# Designing a minibinder against a MobA-like NTP transferase domain

A phenylalanine on a loop of the target is the landmark of this site, with a pair of arginines following it and strands and a helix nearby. The target is a MobA-like NTP transferase domain-containing protein from Chloroflexota, possibly just one domain of it, and the binder has 74 residues. All structures and outcomes here are computed, and none has been checked by experiment.

Target sequence: MDDRLRIANKVAAVVLAAGLSTRMGQPKLLLDWDGKTVIQTVLETLHNAGIERIYTVVGANREAVQECIYSLSFPVETIFNPNYSNGEMTDSIKVGIQSVQRDAEAVLIVLGDQPQMMAEVIRGVLNAYQKTGSKIIVPSYQFRRGHPWLIDRSLWGELENLNPSYTLRDFLRKHQDEIHYFEVDTPTVLQDLDTPQDYQQFKPS

Starting binder sequence: RRRRRFSRSELRRILRAVRRNPELYQEFLSFLARYGNGDGNNPDPPFDDDWFANEEELLKFLEKFLEELRRRRR

Here is the predicted structure of the unmutated complex.
């Protein structure tokens, strides 16, 4: 029995896909990425890494994003964040975590605009969680924090009840001694699509 | 008291050694998270901001980190 597959079955992914794409000037999650959309690419990478419980928080362009999700060959639950126009990542994380089944041991927080995310990085994060028992795993590249990060179930209640004035940064600072930084040799953990220049630079030919 | 200052080349060598040592890597990243952008006088940055503007600033934080480690040995 492969222990790596066992841990992936116990970890859910919450994909943040509710943003407005303001600096891109068009719906970035729907942009072409090697014959698929950006959002489909992210979701397929999670599936290929062994994650079976995938929750995608949608907002802006929810109907078009849901259509992309519906075309996938594996299940993905969509969750609407009605407050998407306020731009708060914390709201989408709250909504996503509230929907995750209680028997999951941890959640991956995944950015929907990182189509260069690698399955091996996801598997490395899961392995680090299993090996260290740390409550928060964050991949890092050259001393910079990246994504996706993993948050143990013991911390979900705190995230669901964050005071509006208490930021996600405050949460991480409070728990800084519970973060295990997983060093990677790829900058992809830092690379999201924000501007048209990012898309032109990173898109596959 | 003040310690002898490290040369730039010594700090770069030490930085590479920190990257290769899992425990030091964790400690240095935790140190950066405590002091890199939040010295008490500046607004907190967004979550994904760089803790440092350039390599020279990173080496400066490394030097402070090494000083903290020396104090802890006692």
């Amino acid at each position: 029995m492969d222990d790596r597959l066992r841990i992936a079955n116990k970890v859910a992914a919450v994909v943040l896909a509710a943003g407005l794409s303001t600096r891109m000037g068009q719906p970035k999650l729907l942009l072409d990425w090697d014959g698929k959309t950006v959002i489909q690419t992210v979701l397929e990478t999670l599936h290929n890494a062994g994650i079976e419980r995938i929750y995608t928080v949608v907002g802006a362009n929810r109907e078009a994003v849901q259509e992309c999700i519906y075309s996938l060959s594996f299940p993905v639950e969509t969750i609407f964040n009605p407050n998407y126009s306020n731009g708060e990542m914390t709201d989408s994380i709250k909504v996503g975590i509230q929907s995750v089944q209680r028997d999951a041991e941890a959640v991956l927080i995944v950015l929907g605009d990182q189509p260069q995310m690698m399955a091996e990085v996801i598997r490395g994060v899961l392995n680090a969680y299993q090996k260290t028992g740390s409550k928060i795993i964050v991949p890092s590249y050259q001393f910079r924090r990246g994504h996706p990060w993993l948050i143990d179930r013991s911390l979900w209640g705190e995230l669901e009840n964050l005071n509006p004035s208490y930021t996600l940064r405050d949460f991480l600072r409070k728990h800084q001694d519970e973060i295990h930084y997983f060093e990677v040799d790829t900058p992809t953990v830092l690379q999201d699509l924000d501007t048209p220049q990012d898309y032109q630079q990173f898109k596959p030919s | 008291r003040r310690r002898r200052r490290f040369s730039r080349s010594e700090l770069r060598r030490i930085l590479r050694a920190v990257r290769r040592n899992p425990e030091l890597y964790q400690e240095f990243l935790s140190f950066l998270a405590r002091y890199g952008n939040g010295d008490g006088n500046n607004p907190d940055p967004p979550f994904d901001d760089d803790w440092f503007a350039n390599e020279e600033e990173l080496l400066k934080f490394l030097e402070k980190f090494l000083e903290e480690l020396r104090r802890r040995r006692r």

The landmark is target Phe143, surrounded at the start by binder Leu15, Val18, Arg19, Tyr25, Phe28, Leu29 and Leu58. Each variant is built on the working design, the best so far, and compared with it.

## The pocket around target Phe143

The first variant is Gln26Val + Phe28Tyr, both in binder helix 2. Gln26 lies against target His180 and Tyr181 and hydrogen-bonds to the Tyr181 backbone, while Phe28 touches Phe143. With these changes, binding would probably be compromised. The model cannot place the variant reliably. Valine cannot make the side-chain hydrogen bond, and tyrosine brings a hydroxyl to a greasy contact, so either could be responsible.

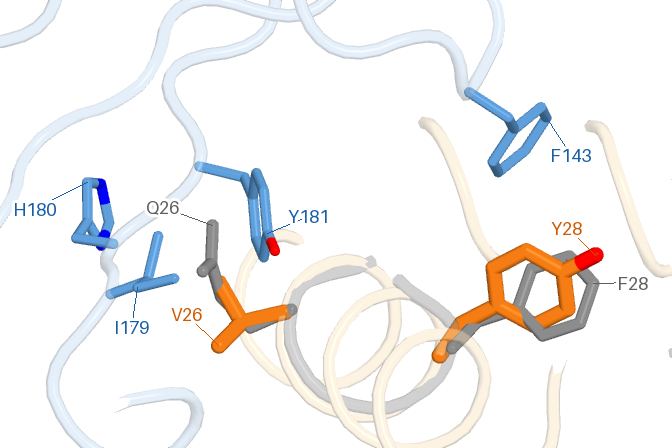
Gln26Val + Phe28Tyr laid onto the earlier pose near target Phe143, His180 and Tyr181, with old side chains gray, new ones orange and target residues blue. In every panel, a dashed line is a polar contact in that particular model; some don't hold up in repeat predictions, and the text doesn't count them.

Next the binder is changed by Leu15Glu + Phe28Leu. Leu15, in helix 1, shares the Phe143 ring with Phe28. What follows for predicted binding is impairment, and no dependable pose emerges. A charge beside the ring and a smaller side chain at 28 could each weaken the pocket.

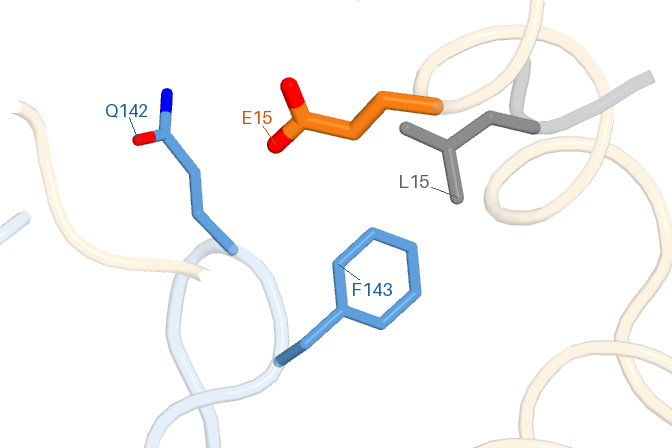
Leu15Glu beside target Gln142 and Phe143.

Leu15Tyr + Asp48Gly alters the same leucine on Phe143, along with a helix 3 aspartate that has no lasting target contact. In summary, the prediction is a setback, with the binder's position uncertain. Tyrosine may be too bulky here, or glycine may loosen the helix.

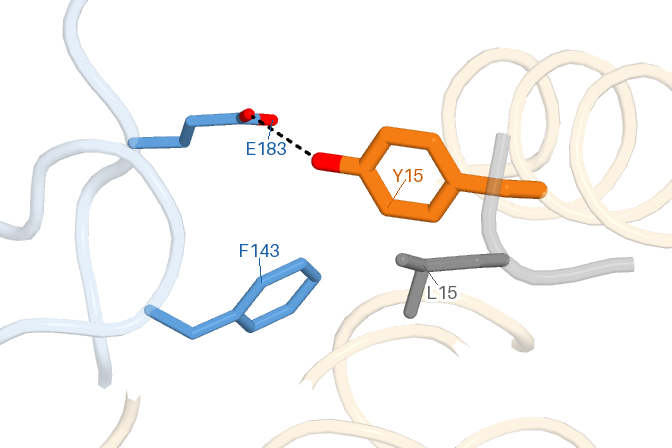
Leu15Tyr near target Phe143 and Glu183.

Phe28Asp + Asp48Thr replaces a ring that touches Phe143 and again changes the aspartate that makes no regular contact. If both were made, binding would probably suffer. There is no trustworthy pose to inspect. Burying a carboxylate against an aromatic face is usually costly, although the threonine's part is unknown.

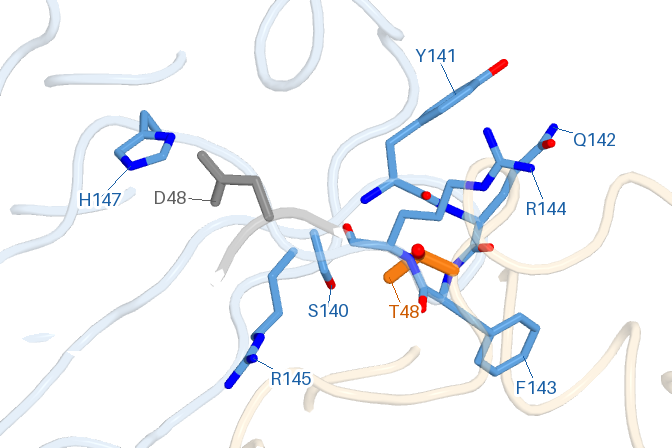
Asp48Thr laid onto the earlier pose, with target Ser140 through Arg145 and His147.

The binder then takes Phe28Trp + Pro45Met. Besides the Phe143 contact at 28, this involves a helix 3 proline that only grazes target Arg169. The predicted result is weaker binding, without a settled placement. Tryptophan may crowd the pocket, or losing proline may change the local backbone. Every replacement of Phe28 has come with a second change, so the case for keeping it is only suggestive.

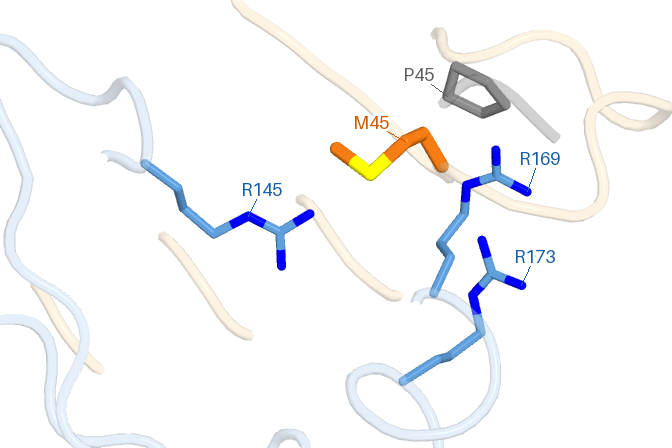
Pro45Met laid onto the earlier pose near target Arg145, Arg169 and Arg173.

Leu58Met changes only the helix 4 leucine that rests on Phe143. The computed verdict is a setback, and the complex is not convincingly modelled. Methionine is also hydrophobic, which suggests that leucine's compact, branched shape matters here.

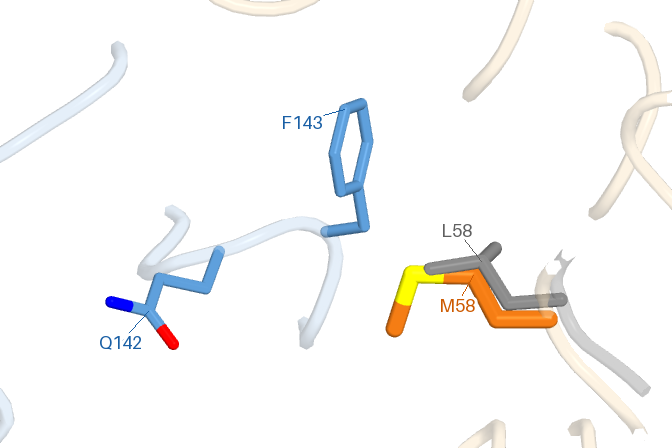
Leu58Met beside target Gln142 and Phe143.

Leu15Asn tests the helix 1 contact with Phe143 on its own. If it were made, binding would probably be weakened. Again no reliable pose appears. Asparagine is close to leucine in size but polar, so this position seems to need a nonpolar surface, consistent with the glutamate and tyrosine variants.

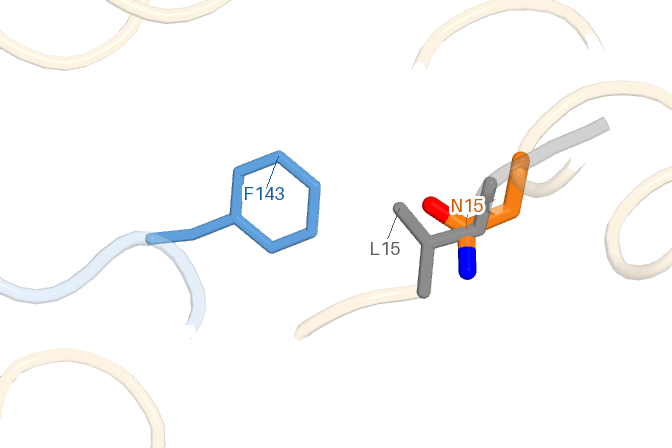
Leu15Asn beside target Phe143.

## Helix 3 and the rim of the pocket

The binder is changed by Phe47Asp, in helix 3, where the phenylalanine lies against target Arg145, His147, Trp149 and Leu172. What follows for modelled binding is enhancement, and this becomes the working design. Asp47 has no consistent target contact, so its own interactions do not explain the gain. Removing the ring may let this stretch settle differently, and extra negative charge may suit the nearby target arginines.

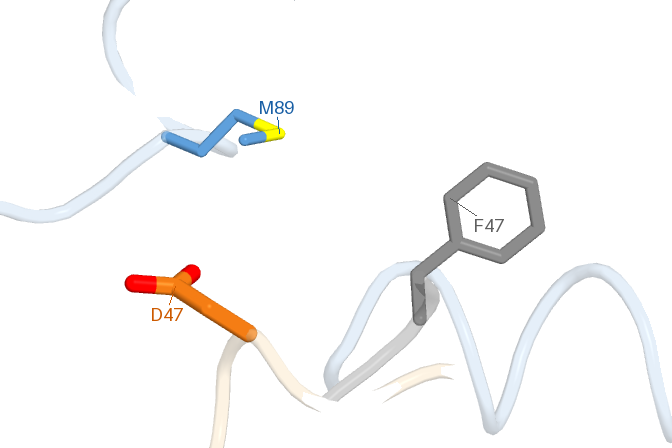
Phe47Asp, with the old binder laid onto the new pose and target Met89 drawn.

Arg19Lys + Leu58Met changes a helix 1 arginine that forms a salt bridge with target Glu183, together with the helix 4 leucine on Phe143. The prediction amounts to a large setback, with no credible pose. Lysine keeps the charge but has less reach and fewer hydrogen-bonding options. Since Leu58Met has already fared poorly alone, the lysine cannot be assigned the blame.

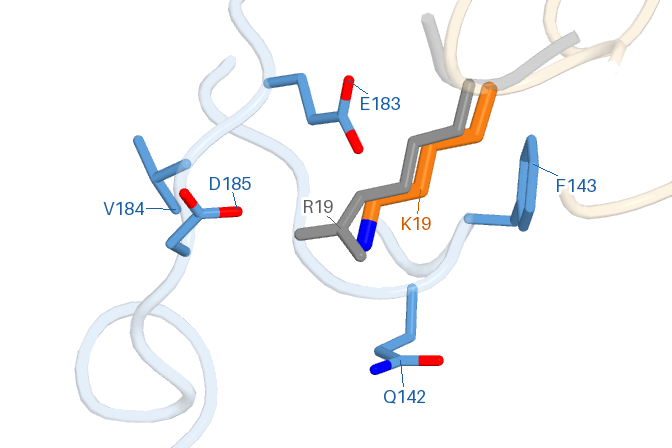
Arg19Lys near target Phe143, Glu183 and Asp185.

Leu32Gln replaces a helix 2 leucine that just brushes Phe143. With this change, binding would probably be compromised. Gln32 hydrogen-bonds to target Arg145, and binder Val18 regains contact with Phe143. However, binder Trp51 leaves Tyr181, and binder Phe52 loses both its Phe143 contact and its backbone hydrogen bond to Arg144. The leucine may help support that binder loop, a role worth more than the new hydrogen bond.

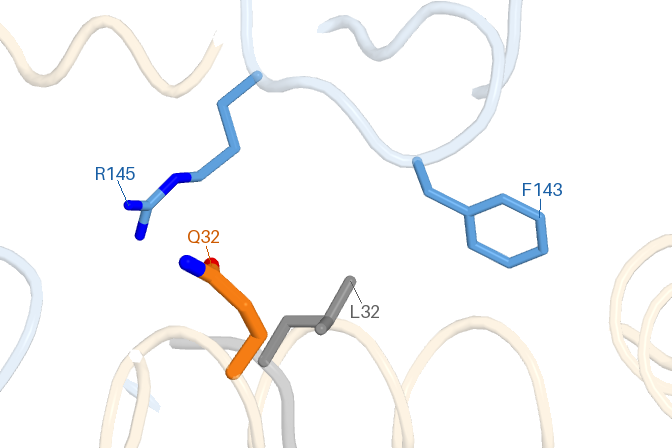
Leu32Gln near target Phe143 and Arg145.

## The arginine loop and the target helix

The next change is Asp49Ser, at a helix 3 aspartate that forms a salt bridge with target Arg145. No net effect on binding is predicted, and the working design keeps Asp49. Serine hardly reaches Arg145, while binder Arg34 gains a backbone hydrogen bond with Gln176 and a salt bridge with Asp177. These may offset the loss, or the original bridge may contribute little.

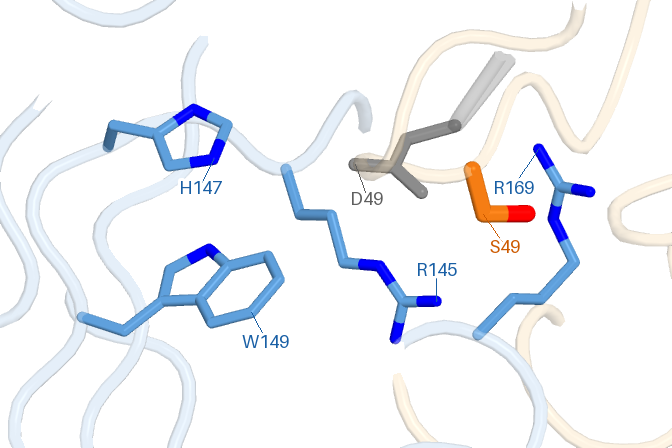
Asp49Ser near target Arg145, His147, Trp149 and Arg169.

Ser30Tyr + Arg34Leu lies in helix 2, where Ser30 skims target Gln176 and Tyr181 and Arg34 rests on Gln176. In summary, this is a neutral change in the model, and it is not kept. Tyr30 lies against Gln176 and Tyr181 and hydrogen-bonds to the Ile179 backbone. Leu34 still touches Gln176, and binder Ala33 gains a backbone hydrogen bond with Arg173. This edge appears tolerant, though opposing effects could be cancelling.

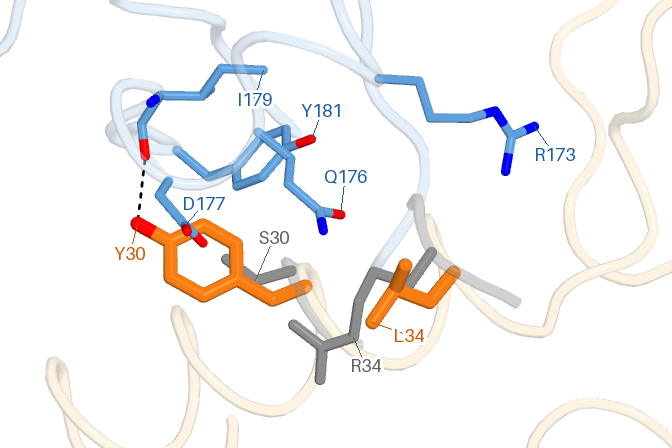
Ser30Tyr + Arg34Leu near target Arg173, Gln176, Ile179 and Tyr181.

## Target Phe143 and the neighboring strand

Leu58Met is now made alone on the design carrying Asp47, where Leu58 still meets Phe143. Binding would probably be severely compromised. This time there is a pose: Met58 touches Phe143, binder Val18 also contacts that ring, and binder Asp50 adds packing against Arg144. The contacts do not account for the drop. A poorer fit of the flexible methionine within the binder's core would agree with all the variants at this position.

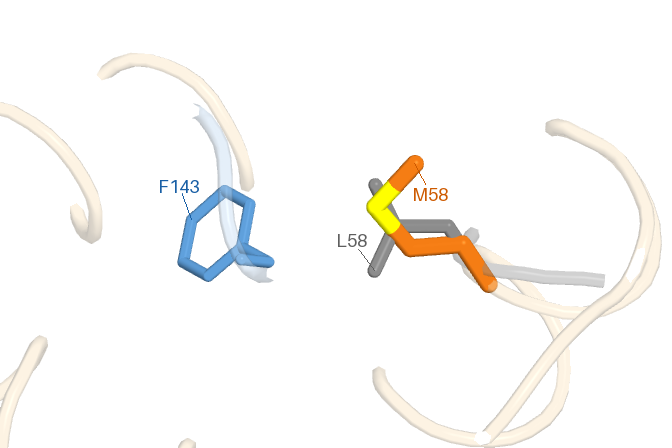
Leu58Met against target Phe143.

The binder is changed by Arg19Phe + Ala53Leu. Arg19 pairs with target Glu183, and Ala53, in a loop, lightly touches Arg144. The predicted consequence is a large impairment, with no stable placement. Phenylalanine cannot form the salt bridge, and leucine may crowd the loop. Neither variant at 19 isolates the arginine's contribution.

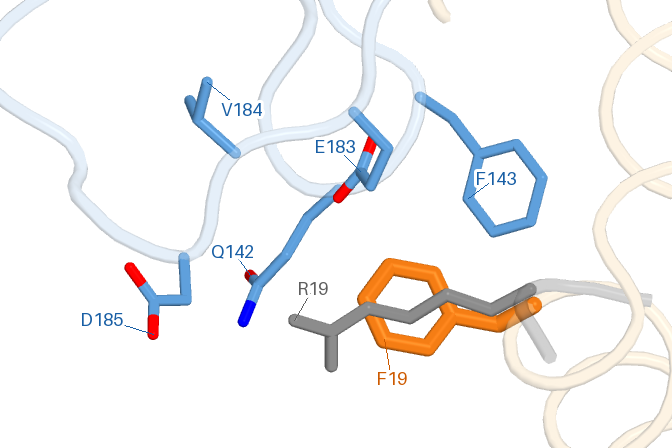
Arg19Phe near target Phe143, Glu183 and Asp185.

Leu29Met alters a helix 2 leucine that touches both target Phe143 and Tyr181. The computed verdict is an improvement, and Met29 joins Asp47 in the working design. Methionine keeps both ring contacts, while binder Arg34 gains a backbone hydrogen bond with Gln176 and a salt bridge with Asp177. Those Arg34 contacts also appeared in the neutral Asp49Ser variant, so a better fit of the longer chain between the rings is the likelier reason. The same swap can evidently have opposite effects at different positions around one target residue.

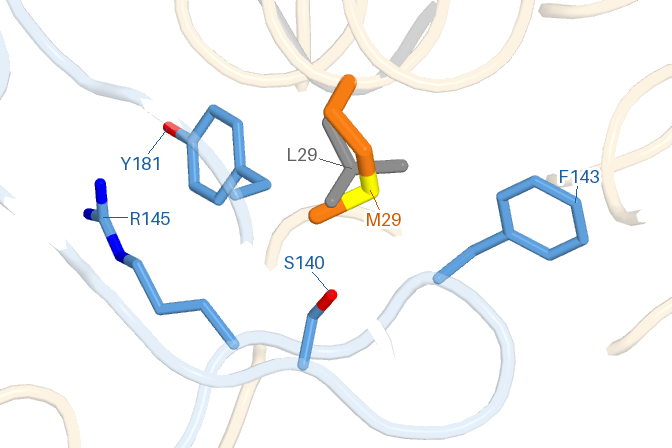
Leu29Met near target Ser140, Phe143, Arg145 and Tyr181.

## Between target Arg145 and Arg169

Ala33Glu + Trp51Phe changes a helix 2 alanine in faint contact with target Arg173, Gln176 and Tyr181, and a loop tryptophan lying on Arg145 and Tyr181. If both were made, binding would probably be improved, and the pair is kept. Glu33 forms salt bridges with Arg145 and Arg169, hydrogen-bonds to Tyr181, and has backbone hydrogen bonds with Arg169 and Arg173. It also lies against Leu172, Gln176 and Ile179.

Phe51 now rests on Arg145 and Arg169. Binder Gly36 and Asn37 gain backbone hydrogen bonds with Arg169, while Arg34 loses its bridge to Asp177. A carboxylate suits this positive patch, and the smaller ring may make room for it, but the two effects cannot be separated.

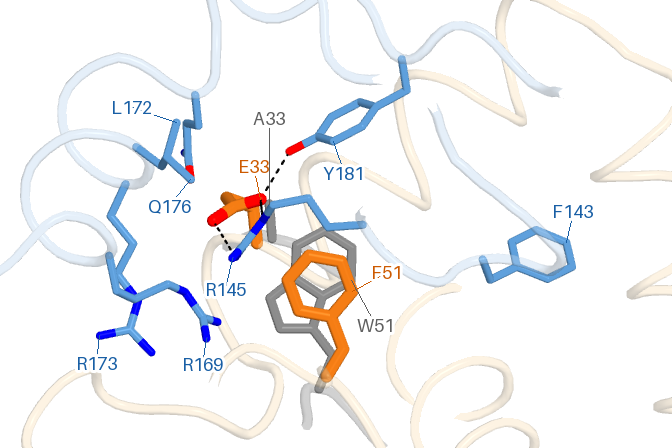
Ala33Glu + Trp51Phe among target Arg145, Arg169, Arg173, Gln176 and Tyr181.

## The resulting design

The best design overall carries Leu29Met + Ala33Glu + Phe47Asp + Trp51Phe. Its predicted binding is far better than the start's, and its interface is modelled with confidence.

Final binder sequence: RRRRRFSRSELRRILRAVRRNPELYQEFMSFLERYGNGDGNNPDPPDDDDFFANEEELLKFLEKFLEELRRRRR

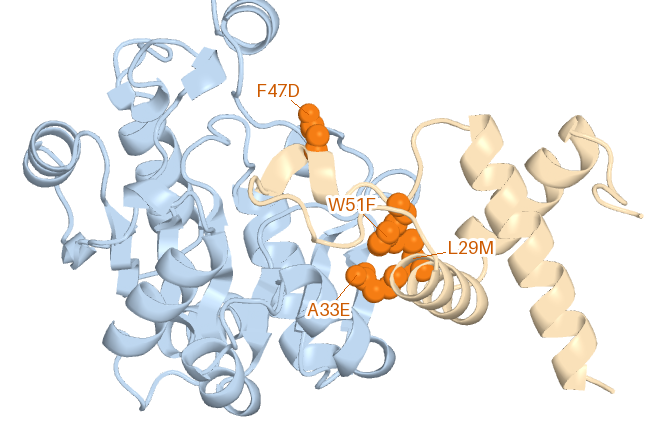
The whole final complex, with the target pale blue, the binder pale orange and side chains that differ from the start as orange spheres.

## What the target asks of a binder

The predictions favor a closely fitted nonpolar pocket around target Phe143, made from binder Leu15, Tyr25, Phe28, Met29, Phe52 and Leu58. Along the target strands, the favored design keeps Arg19 paired with Glu183 and Asp185, Tyr25 hydrogen-bonded to Ser140, and Gln26 bonded to the Tyr181 backbone, though none was tested alone.

Toward target Arg144, Arg145 and Arg169, the predictions favor acidic side chains and available backbone carbonyls. Glu33 together with Phe51 serves this patch, supported by Asp50, the more dispensable Asp49, and the loop from Gly36 to Gly38. Position 47 does better as aspartate than as phenylalanine, and positions 30 and 34 appear flexible.

The predictions argue against a polar residue at 15, glutamine at 32 and methionine at 58 and, less firmly, against replacing Phe28 or Arg19. They also caution against adding contacts for their own sake, since new ones here accompany better, unchanged and worse predicted binding alike.